# Mutating an antibody Fv against a HicB-like antitoxin

The target is a HicB-like antitoxin domain-containing protein from a Candidatus Woesearchaeota archaeon.

Target sequence: MEIPMSRKFSVIIEQDEDGVFVGRVPELKGCLSQGDTIEELLDHIKEAIAVCLEAADESTSRFVDVKTVEVEA

Starting Fv, numbered sequentially along each chain: VH: EVQLVQSGPEVKKPGASIKVSCRASGYTYTYYTDTWVRQAPGQGLEWMGWINENSGYTNSAQKFQGRVTMTTDTSTSTAYMEVRSLRSDDTAVYYCARIEISPYTGDQPSYWGQGTLVTVSS VL: DIVMTQSPLSLPVTLGQPASISCRSSRGLVKGFLIAEINWFQQRPGQSPRRLIHNISNRDSGVPDRFSGSGSRTDFTLKISRVEAEDVGVYYCMQEWPALDTFGQGTKVEIK

The two are predicted to dock like this:
Amino acid sequence: MEIPMSRKFSVIIEQDEDGVFVGRVPELKGCLSQGDTIEELLDHIKEAIAVCLEAADESTSRFVDVKTVEVEA
Amino acid sequence: EVQLVQSGPEVKKPGASIKVSCRASGYTYTYYTDTWVRQAPGQGLEWMGWINENSGYTNSAQKFQGRVTMTTDTSTSTAYMEVRSLRSDDTAVYYCARIEISPYTGDQPSYWGQGTLVTVSS
Amino acid sequence: DIVMTQSPLSLPVTLGQPASISCRSSRGLVKGFLIAEINWFQQRPGQSPRRLIHNISNRDSGVPDRFSGSGSRTDFTLKISRVEAEDVGVYYCMQEWPALDTFGQGTKVEIK
Repeated sequence: MEIPMSRKFSVIIEQDEDGVFVGRVPELKGCLSQGDTIEELLDHIKEAIAVCLEAADESTSRFVDVKTVEVEA
Repeated sequence: EVQLVQSGPEVKKPGASIKVSCRASGYTYTYYTDTWVRQAPGQGLEWMGWINENSGYTNSAQKFQGRVTMTTDTSTSTAYMEVRSLRSDDTAVYYCARIEISPYTGDQPSYWGQGTLVTVSS
Repeated sequence: DIVMTQSPLSLPVTLGQPASISCRSSRGLVKGFLIAEINWFQQRPGQSPRRLIHNISNRDSGVPDRFSGSGSRTDFTLKISRVEAEDVGVYYCMQEWPALDTFGQGTKVEIK
């Protein structure tokens, strides 16, 4: 019995000078989107990912996780 | 500083293949792409394709119709681009570039190889 | 396919004066909330290209602040506020889109 699988992608998020959130998916060519909130951006980036996947070969790598590390500087 | 060094010039006959290498040295960001661009004599720049060695995804310009293959060898920090079924209008300088992926507001530089002249003549 | 049209194709400029290069896309690229990335490149005589501007207006590291980019939808502009001798070369806009990256024809900037 097959189990449906989803794909995970990294999203690098910044806020521009106008307060707009901009997201980039580094795994995929040209995968850039924006939104007025992080929630809206994430909804938009899912659709952007779908467009970019149509243009790309299937990857053999899988995303595992992104961790943030704090250090004293 | 990243430095990209490409393989030397080559002369090929129509129907042959060419594989251009591009070796990177120096410090880079954790995310980057290897991009290939060509420039026919006296002409402008033409995008050929893109590969992300971290994700394994690639894109090629439709113009090449599957006769371009891009690969990487992470153990030697070398990217490769092969063009098969060469035609005389494939005569060009072929550039590799490494573009580090930045956030929207980042100011990441692009790094370019010196170019490889490929001449296709009968 | 997308055609990026630059104007002018040749731009003689006096040292210290401003220069402006326009770039127009044959159609807007809007699908699935993708933002088309507009980049500008410089190629000095006998050299490899380098990117100056990414995402319409963001200068790459090491690019002088006399270079600026602007635009929206299908119309984009690169400006050099005060042309210097080192700015001689060919300038290209490029619209980034998955598998459809397209350069303009180039604009040759010369000192007159």

All structures and binding outcomes here are computer predictions, not measurements.

## 1. What do heavy-chain Tyr31Phe and light-chain Phe33Asn do?

They lower predicted affinity, and no reliable pose emerges. In the parent sequence, Tyr31 (CDR-H1) rests on target Pro26, and Phe33 (CDR-L1) lies against target His44 and Glu47. Small, polar asparagine may cover that helix poorly, but neither mutation is tested alone.

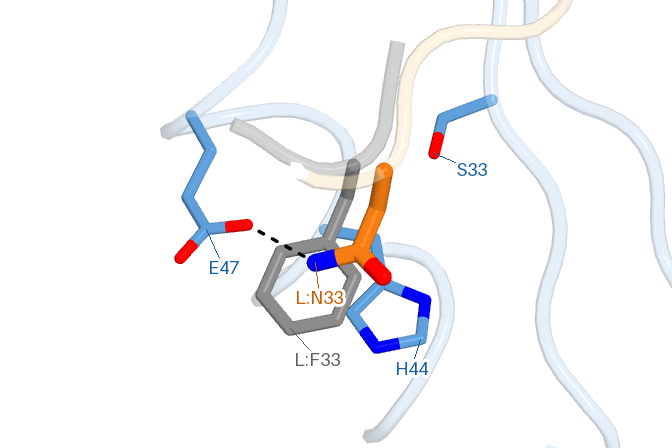
Light-chain Phe33Asn near target Ser33, His44 and Glu47, with the old side chain gray, the new orange and target residues blue. Here and below, any dashes link polar atoms that lie close in one sampled model; the text goes by what most predictions agree on, which may be fewer bonds.

## 2. How does heavy-chain Tyr31Phe fare with heavy-chain Tyr57Leu?

This variant is a poorer predicted binder, with an uncertain pose. Tyr57 (CDR-H2) normally hydrogen-bonds to target Arg7 and contacts Leu28, Leu53, Ala56 and Glu58. Both mutations remove a hydroxyl, though their effects cannot be separated.

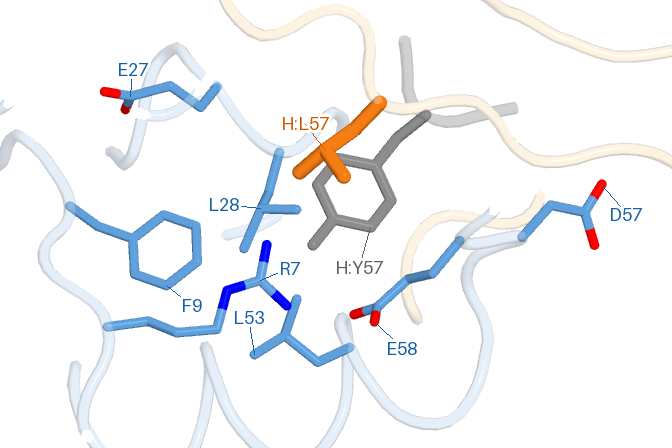
Heavy-chain Tyr57Leu near target Arg7, Leu28 and Leu53.

## 3. What happens with light-chain Pro98Ala?

The modelled interaction gets stronger, and this becomes the parent sequence. In CDR-L3, proline's contact with target Cys52 gives way to a backbone hydrogen bond with target Gly30, while light-chain Ala99 forms another with target Lys29. Unlike proline, alanine has a backbone NH and some flexibility, which probably helps the loops pair.

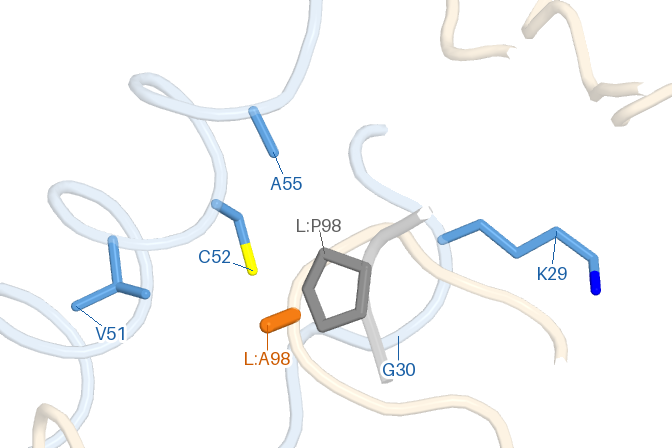
Light-chain Pro98Ala near target Lys29, Gly30 and Cys52.

## 4. What about heavy-chain Ile99Met with light-chain Gly32Leu?

Predicted affinity is far lower, with no dependable pose. Ile99 (CDR-H3) only grazes target Lys29, whereas Gly32 (CDR-L1) hydrogen-bonds to the backbone of target Ala48. Leucine could crowd that close approach, although the methionine may also contribute.

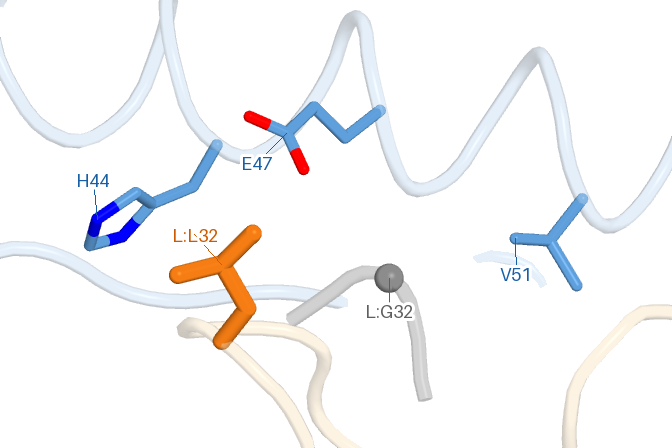
Light-chain Gly32Leu, overlaid on the parent's pose, near target His44, Glu47 and Val51.

## 5. How do heavy-chain Tyr57Asn and light-chain Ala36Leu affect binding?

They are predicted to diminish it greatly, leaving the pose unresolved. Tyr57 now lies against target Phe9, Leu28 and Leu53, a greasy patch that asparagine probably suits poorly. Leucine also adds bulk in CDR-L1, where Ala36 just brushes target Leu32.

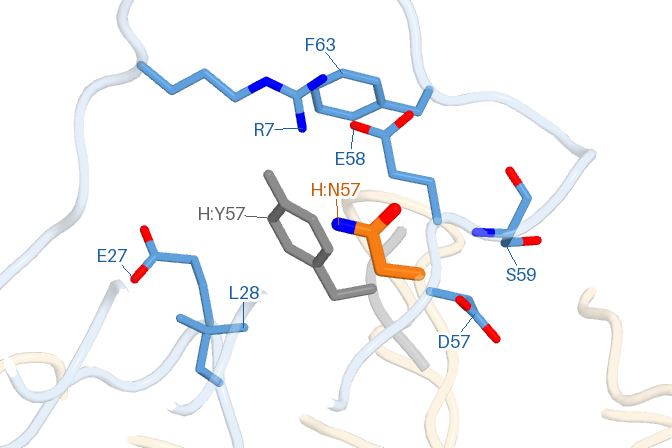
Heavy-chain Tyr57Asn, overlaid on the parent's pose, near target Arg7, Leu28 and Glu58.

## 6. What does light-chain Phe33Ile do?

It makes a much poorer predicted binder. Isoleucine keeps the backbone hydrogen bond to target Ser33 and the packing on His44 and Glu47, and even reaches Ala48. However, light-chain Gly32 loses its bond to target Ala48, and light-chain Leu34 leaves target Cys31. Replacing the flat ring may unseat the surrounding loop.

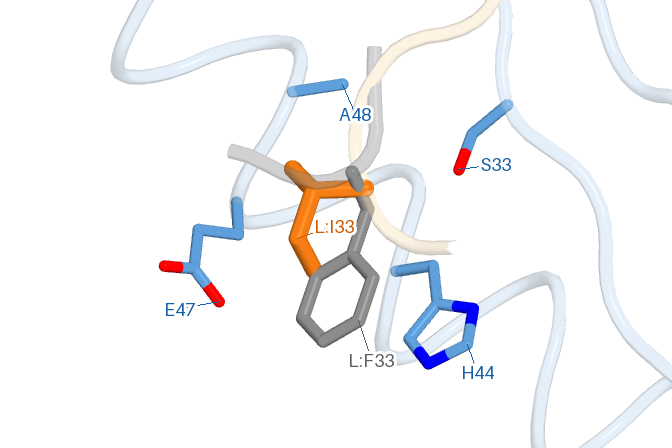
Light-chain Phe33Ile near target Ser33, His44, Glu47 and Ala48.

## 7. What comes of heavy-chain Tyr57Arg?

The modelled interaction gets far weaker, and no trustworthy pose remains. Arginine would put a positive charge beside target Arg7, tyrosine's hydrogen-bond partner, and against hydrophobic Phe9, Leu28 and Leu53. Both are plausible penalties.

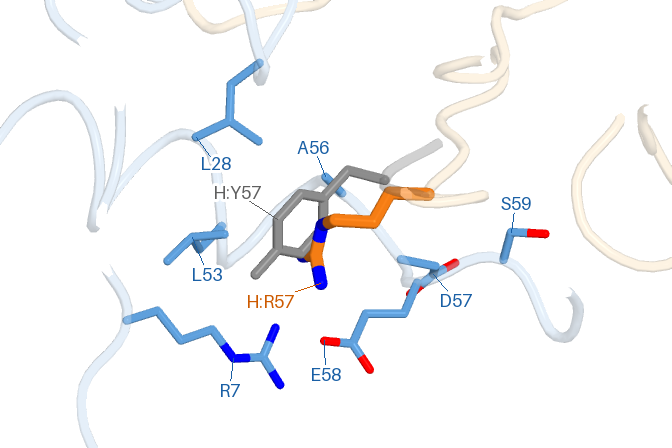
Heavy-chain Tyr57Arg, overlaid on the parent's pose, near target Arg7, Leu28 and Leu53.

## 8. How does heavy-chain Ile51Val compare?

Predicted affinity is about the same, so the parent sequence stays. Ile51 (CDR-H2) skims target Ser59, and the shorter valine makes no lasting contact. Packing gained elsewhere, including heavy-chain Tyr31 on target Pro26 and Glu27, brings no clear benefit.

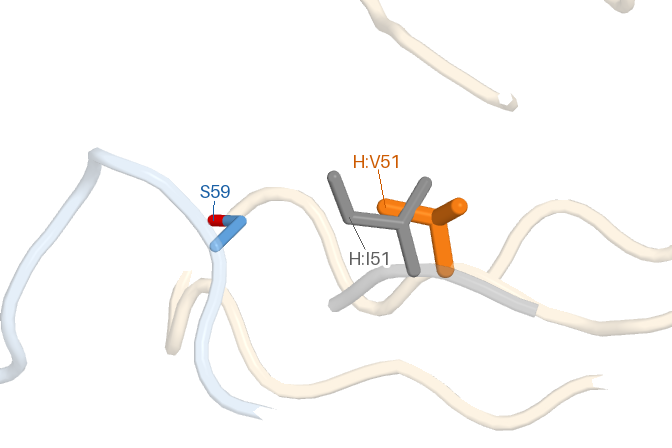
Heavy-chain Ile51Val near target Ser59.

## 9. What follows from heavy-chain Ser55His and Pro103Tyr?

Together they are predicted to diminish binding sharply, with no convincing pose. Ser55 (CDR-H2) hydrogen-bonds to the backbone of target Glu27, and Pro103 (CDR-H3) sits on target Ile12. Either larger ring might fit badly where a compact residue was.

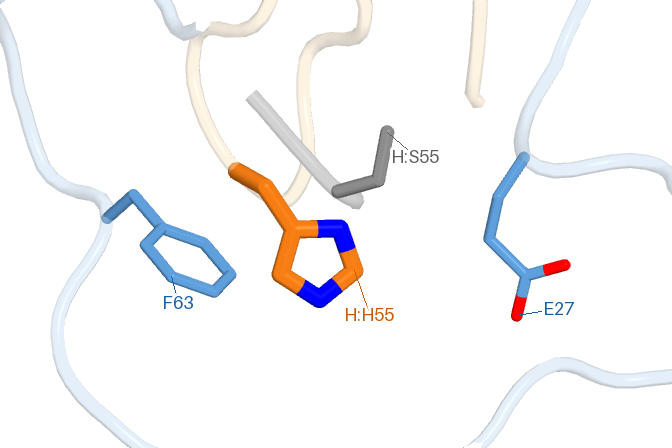
Heavy-chain Ser55His, overlaid on the parent's pose, near target Glu27 and Phe63.

## 10. How do light-chain Leu34Phe and Glu37Leu fare?

Predicted affinity falls steeply, and the model cannot place the Fv reliably. In CDR-L1, Leu34 nestles among target Cys31, Ala48 and Val51, while Glu37 forms a salt bridge with target Arg24. Phenylalanine may overfill the first site, and leucine cannot pair charges at the second.

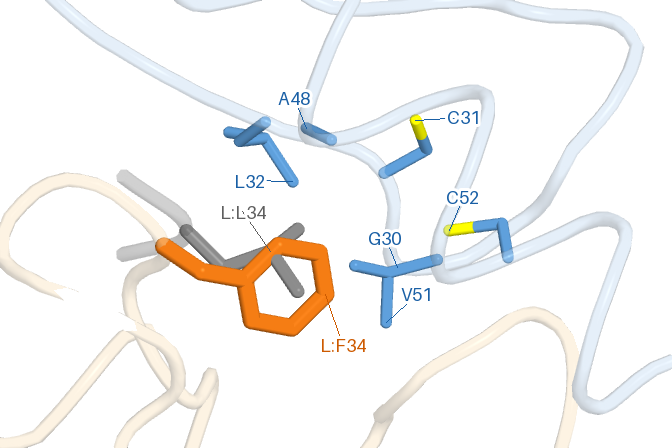
Light-chain Leu34Phe near target Cys31, Ala48 and Val51.

## 11. What about heavy-chain Tyr57Gly with heavy-chain Gln108Asp?

The result is a far poorer predicted binder without a settled pose. Glycine leaves no side chain to cover target Phe9, Leu28 and Leu53, a likely cost. Aspartate also shortens the CDR-H3 residue that leans on target Arg24, so the cause remains ambiguous.

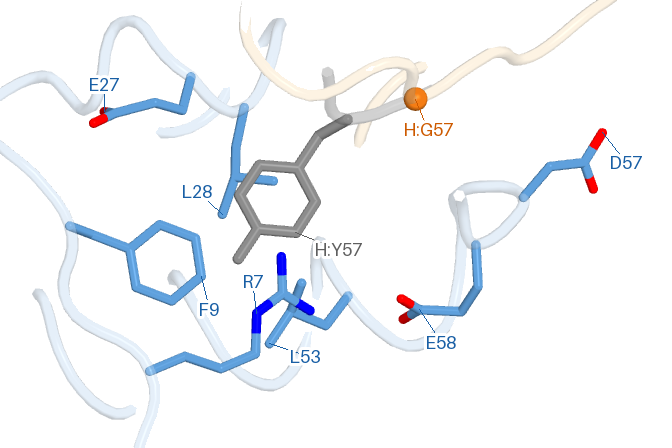
Heavy-chain Tyr57Gly near target Phe9, Leu28 and Leu53.

## 12. What does heavy-chain Tyr57Leu do alongside light-chain Asn58Arg?

The pair is predicted to boost binding, and both mutations join the parent sequence. Leucine gives up the hydrogen bond to target Arg7 but still packs against Phe9, Leu28, Leu53 and Glu58. In CDR-L2, where asparagine had no regular partner, arginine forms a salt bridge with target Glu14. Heavy-chain Thr35 also gains a hydrogen bond to target Lys29, while heavy-chain Ser55 loses its bond to target Glu27.

Neither mutation can be credited alone, but position 57 appears to need hydrophobic bulk more than a hydroxyl.

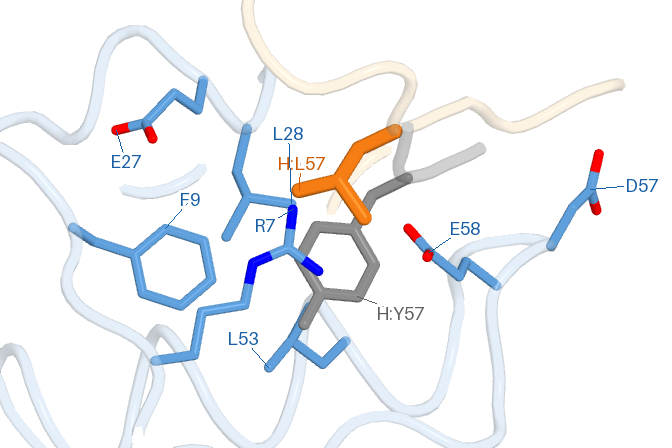
Heavy-chain Tyr57Leu near target Arg7, Phe9, Leu28 and Leu53.

## 13. What is the effect of light-chain Ile35Arg?

The modelled interaction gets weaker. Like isoleucine, this CDR-L1 arginine pairs with the backbone of target Leu32 and contacts Ser33; it also reaches Val22 and hydrogen-bonds to Gln34. Yet light-chain Gly32 loses its bond to target Ala48, and light-chain Leu34 slips off target Cys31 and Cys52. As in variant 6, local gains seem to come at the neighbors' expense.

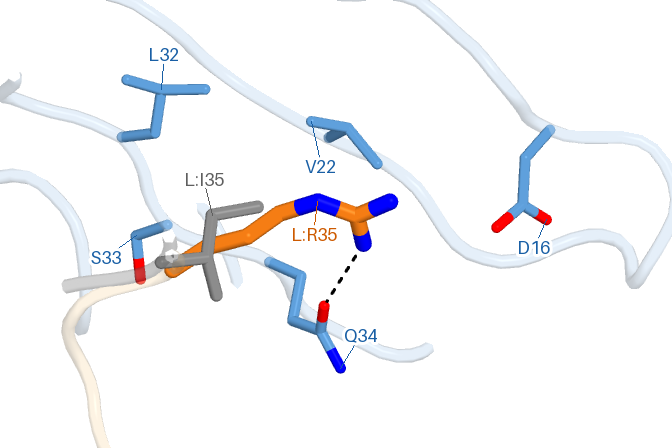
Light-chain Ile35Arg near target Val22, Leu32, Ser33 and Gln34.

## 14. What happens with light-chain Leu100Pro?

Predicted affinity is much lower, and the pose is unreliable. Leu100 hardly meets target Lys29, so its own contacts explain little. Proline may distort CDR-L3, which grips that lysine through neighboring residues.

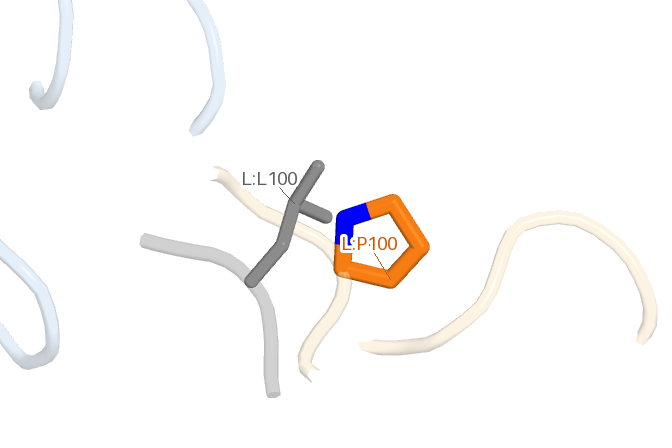
Light-chain Leu100Pro, overlaid on the parent's pose.

## 15. How do heavy-chain Trp50Met and Leu57Ile compare?

They give a poorer predicted binder. In CDR-H2, methionine keeps tryptophan's contact with target Lys29 but not Leu28, and isoleucine keeps target Phe9 and Leu28 but not Leu53 or Glu58. Heavy-chain Thr35 also loses its bond to target Lys29. New hydrogen bonds to target Asp57 apparently cannot compensate, though neither mutation is isolated.

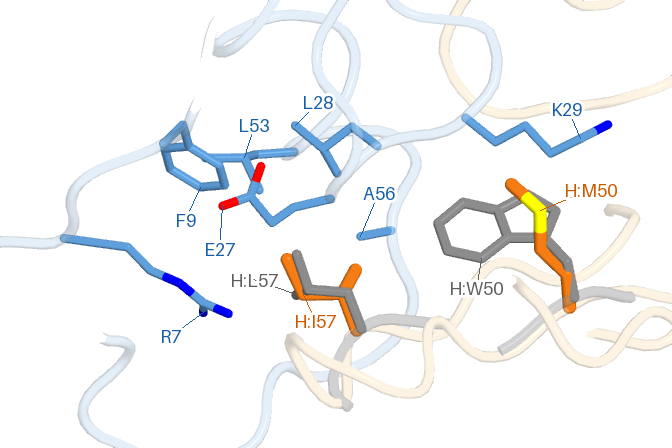
Heavy-chain Leu57Ile and Trp50Met near target Phe9, Leu28, Lys29 and Leu53.

## 16. What does light-chain Gly32Ser do?

It is predicted to diminish binding severely. Glycine's backbone hydrogen bond to target Ala48 disappears, serine finds no stable partner, and light-chain Leu34 loses target Cys31 and Cys52. Together with variant 4, this suggests that the loop has little room for a side chain here, or needs glycine's backbone freedom.

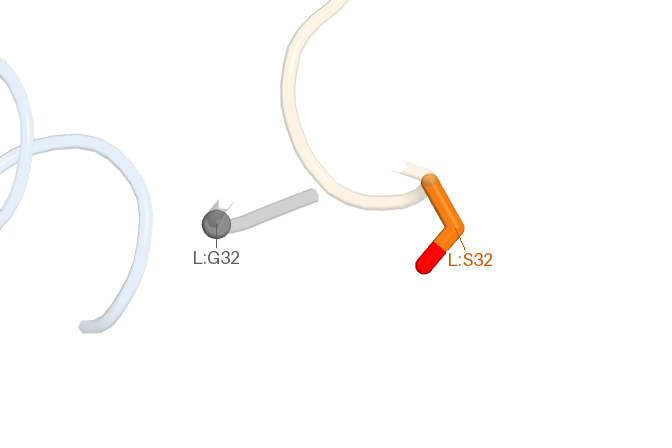
Light-chain Gly32Ser, with the parent overlaid on the variant's pose.

## 17. What comes of heavy-chain Tyr31Phe with heavy-chain Tyr32Val?

Predicted affinity is higher, and both CDR-H1 mutations are kept. Phenylalanine trades tyrosine's hydrogen bond to target Ser10 for packing on Ser10 and Ile12, while retaining Pro26 and Glu27. Neither residue at position 32 holds a target contact. Heavy-chain Thr58 and Ser60 gain hydrogen bonds to target Asp57, though heavy-chain Leu57 leaves target Leu53.

The less polar ring may suit this patch, but Tyr31Phe also appears in variants 1 and 2, so its value may depend on the accompanying mutations.

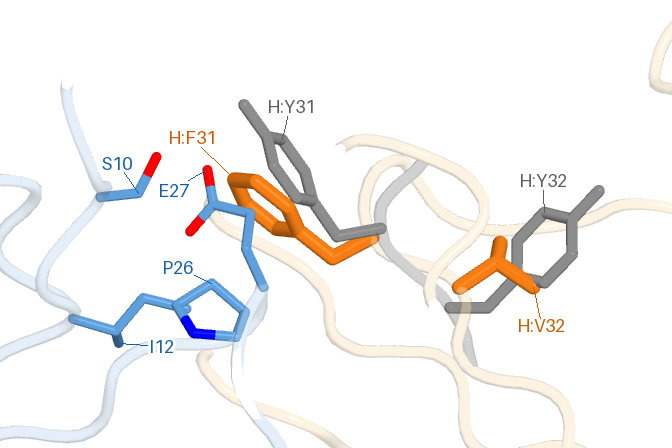
Heavy-chain Tyr31Phe and Tyr32Val near target Ser10, Ile12, Pro26 and Glu27.

## Which design comes out best?

Variant 17 is the best, a far better predicted binder than the starting Fv, with a moderately confident modelled interface. It carries heavy-chain Tyr31Phe, Tyr32Val and Tyr57Leu, plus light-chain Asn58Arg and Pro98Ala.

Final sequence: VH: EVQLVQSGPEVKKPGASIKVSCRASGYTYTFVTDTWVRQAPGQGLEWMGWINENSGLTNSAQKFQGRVTMTTDTSTSTAYMEVRSLRSDDTAVYYCARIEISPYTGDQPSYWGQGTLVTVSS VL: DIVMTQSPLSLPVTLGQPASISCRSSRGLVKGFLIAEINWFQQRPGQSPRRLIHNISRRDSGVPDRFSGSGSRTDFTLKISRVEAEDVGVYYCMQEWAALDTFGQGTKVEIK

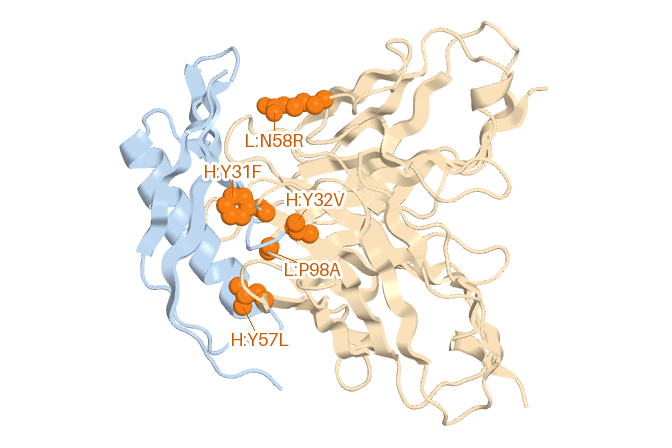
The final complex, with the target pale blue, the Fv pale orange and side chains that differ from the start as orange spheres.

## What does this target want from a binder?

The predictions favor a light-chain CDR-L1 fitted closely to the target's helix and strand: glycine at 32 beside target Ala48, an aromatic ring at 33 over His44 and Glu47, and aliphatic residues at 34 and 35 against Cys31, Val51 and Leu32. In CDR-L3, they favor alanine over proline at 98, allowing backbone pairing with target Gly30.

Complementary charges accompany this packing. Light-chain Glu37 meets target Arg24, light-chain Arg58 meets target Glu14, and light-chain Glu96 and Asp101 hold target Lys29.

On the heavy chain, the best model places phenylalanine at 31 over target Ile12 and Pro26, tryptophan at 50 on target Leu28 and Lys29, and leucine at 57 on target Phe9 and Leu28. Small polar residues at 58 and 60 hydrogen-bond to target Asp57. Several of these preferences rest on paired mutations and remain tentative.

The predictions disfavor a side chain at light-chain 32, proline at light-chain 100, and arginine at heavy-chain 57, probably along with asparagine or glycine there. They also weigh against gaining local contacts in CDR-L1 when the price is its hold on target Ala48 and Cys31.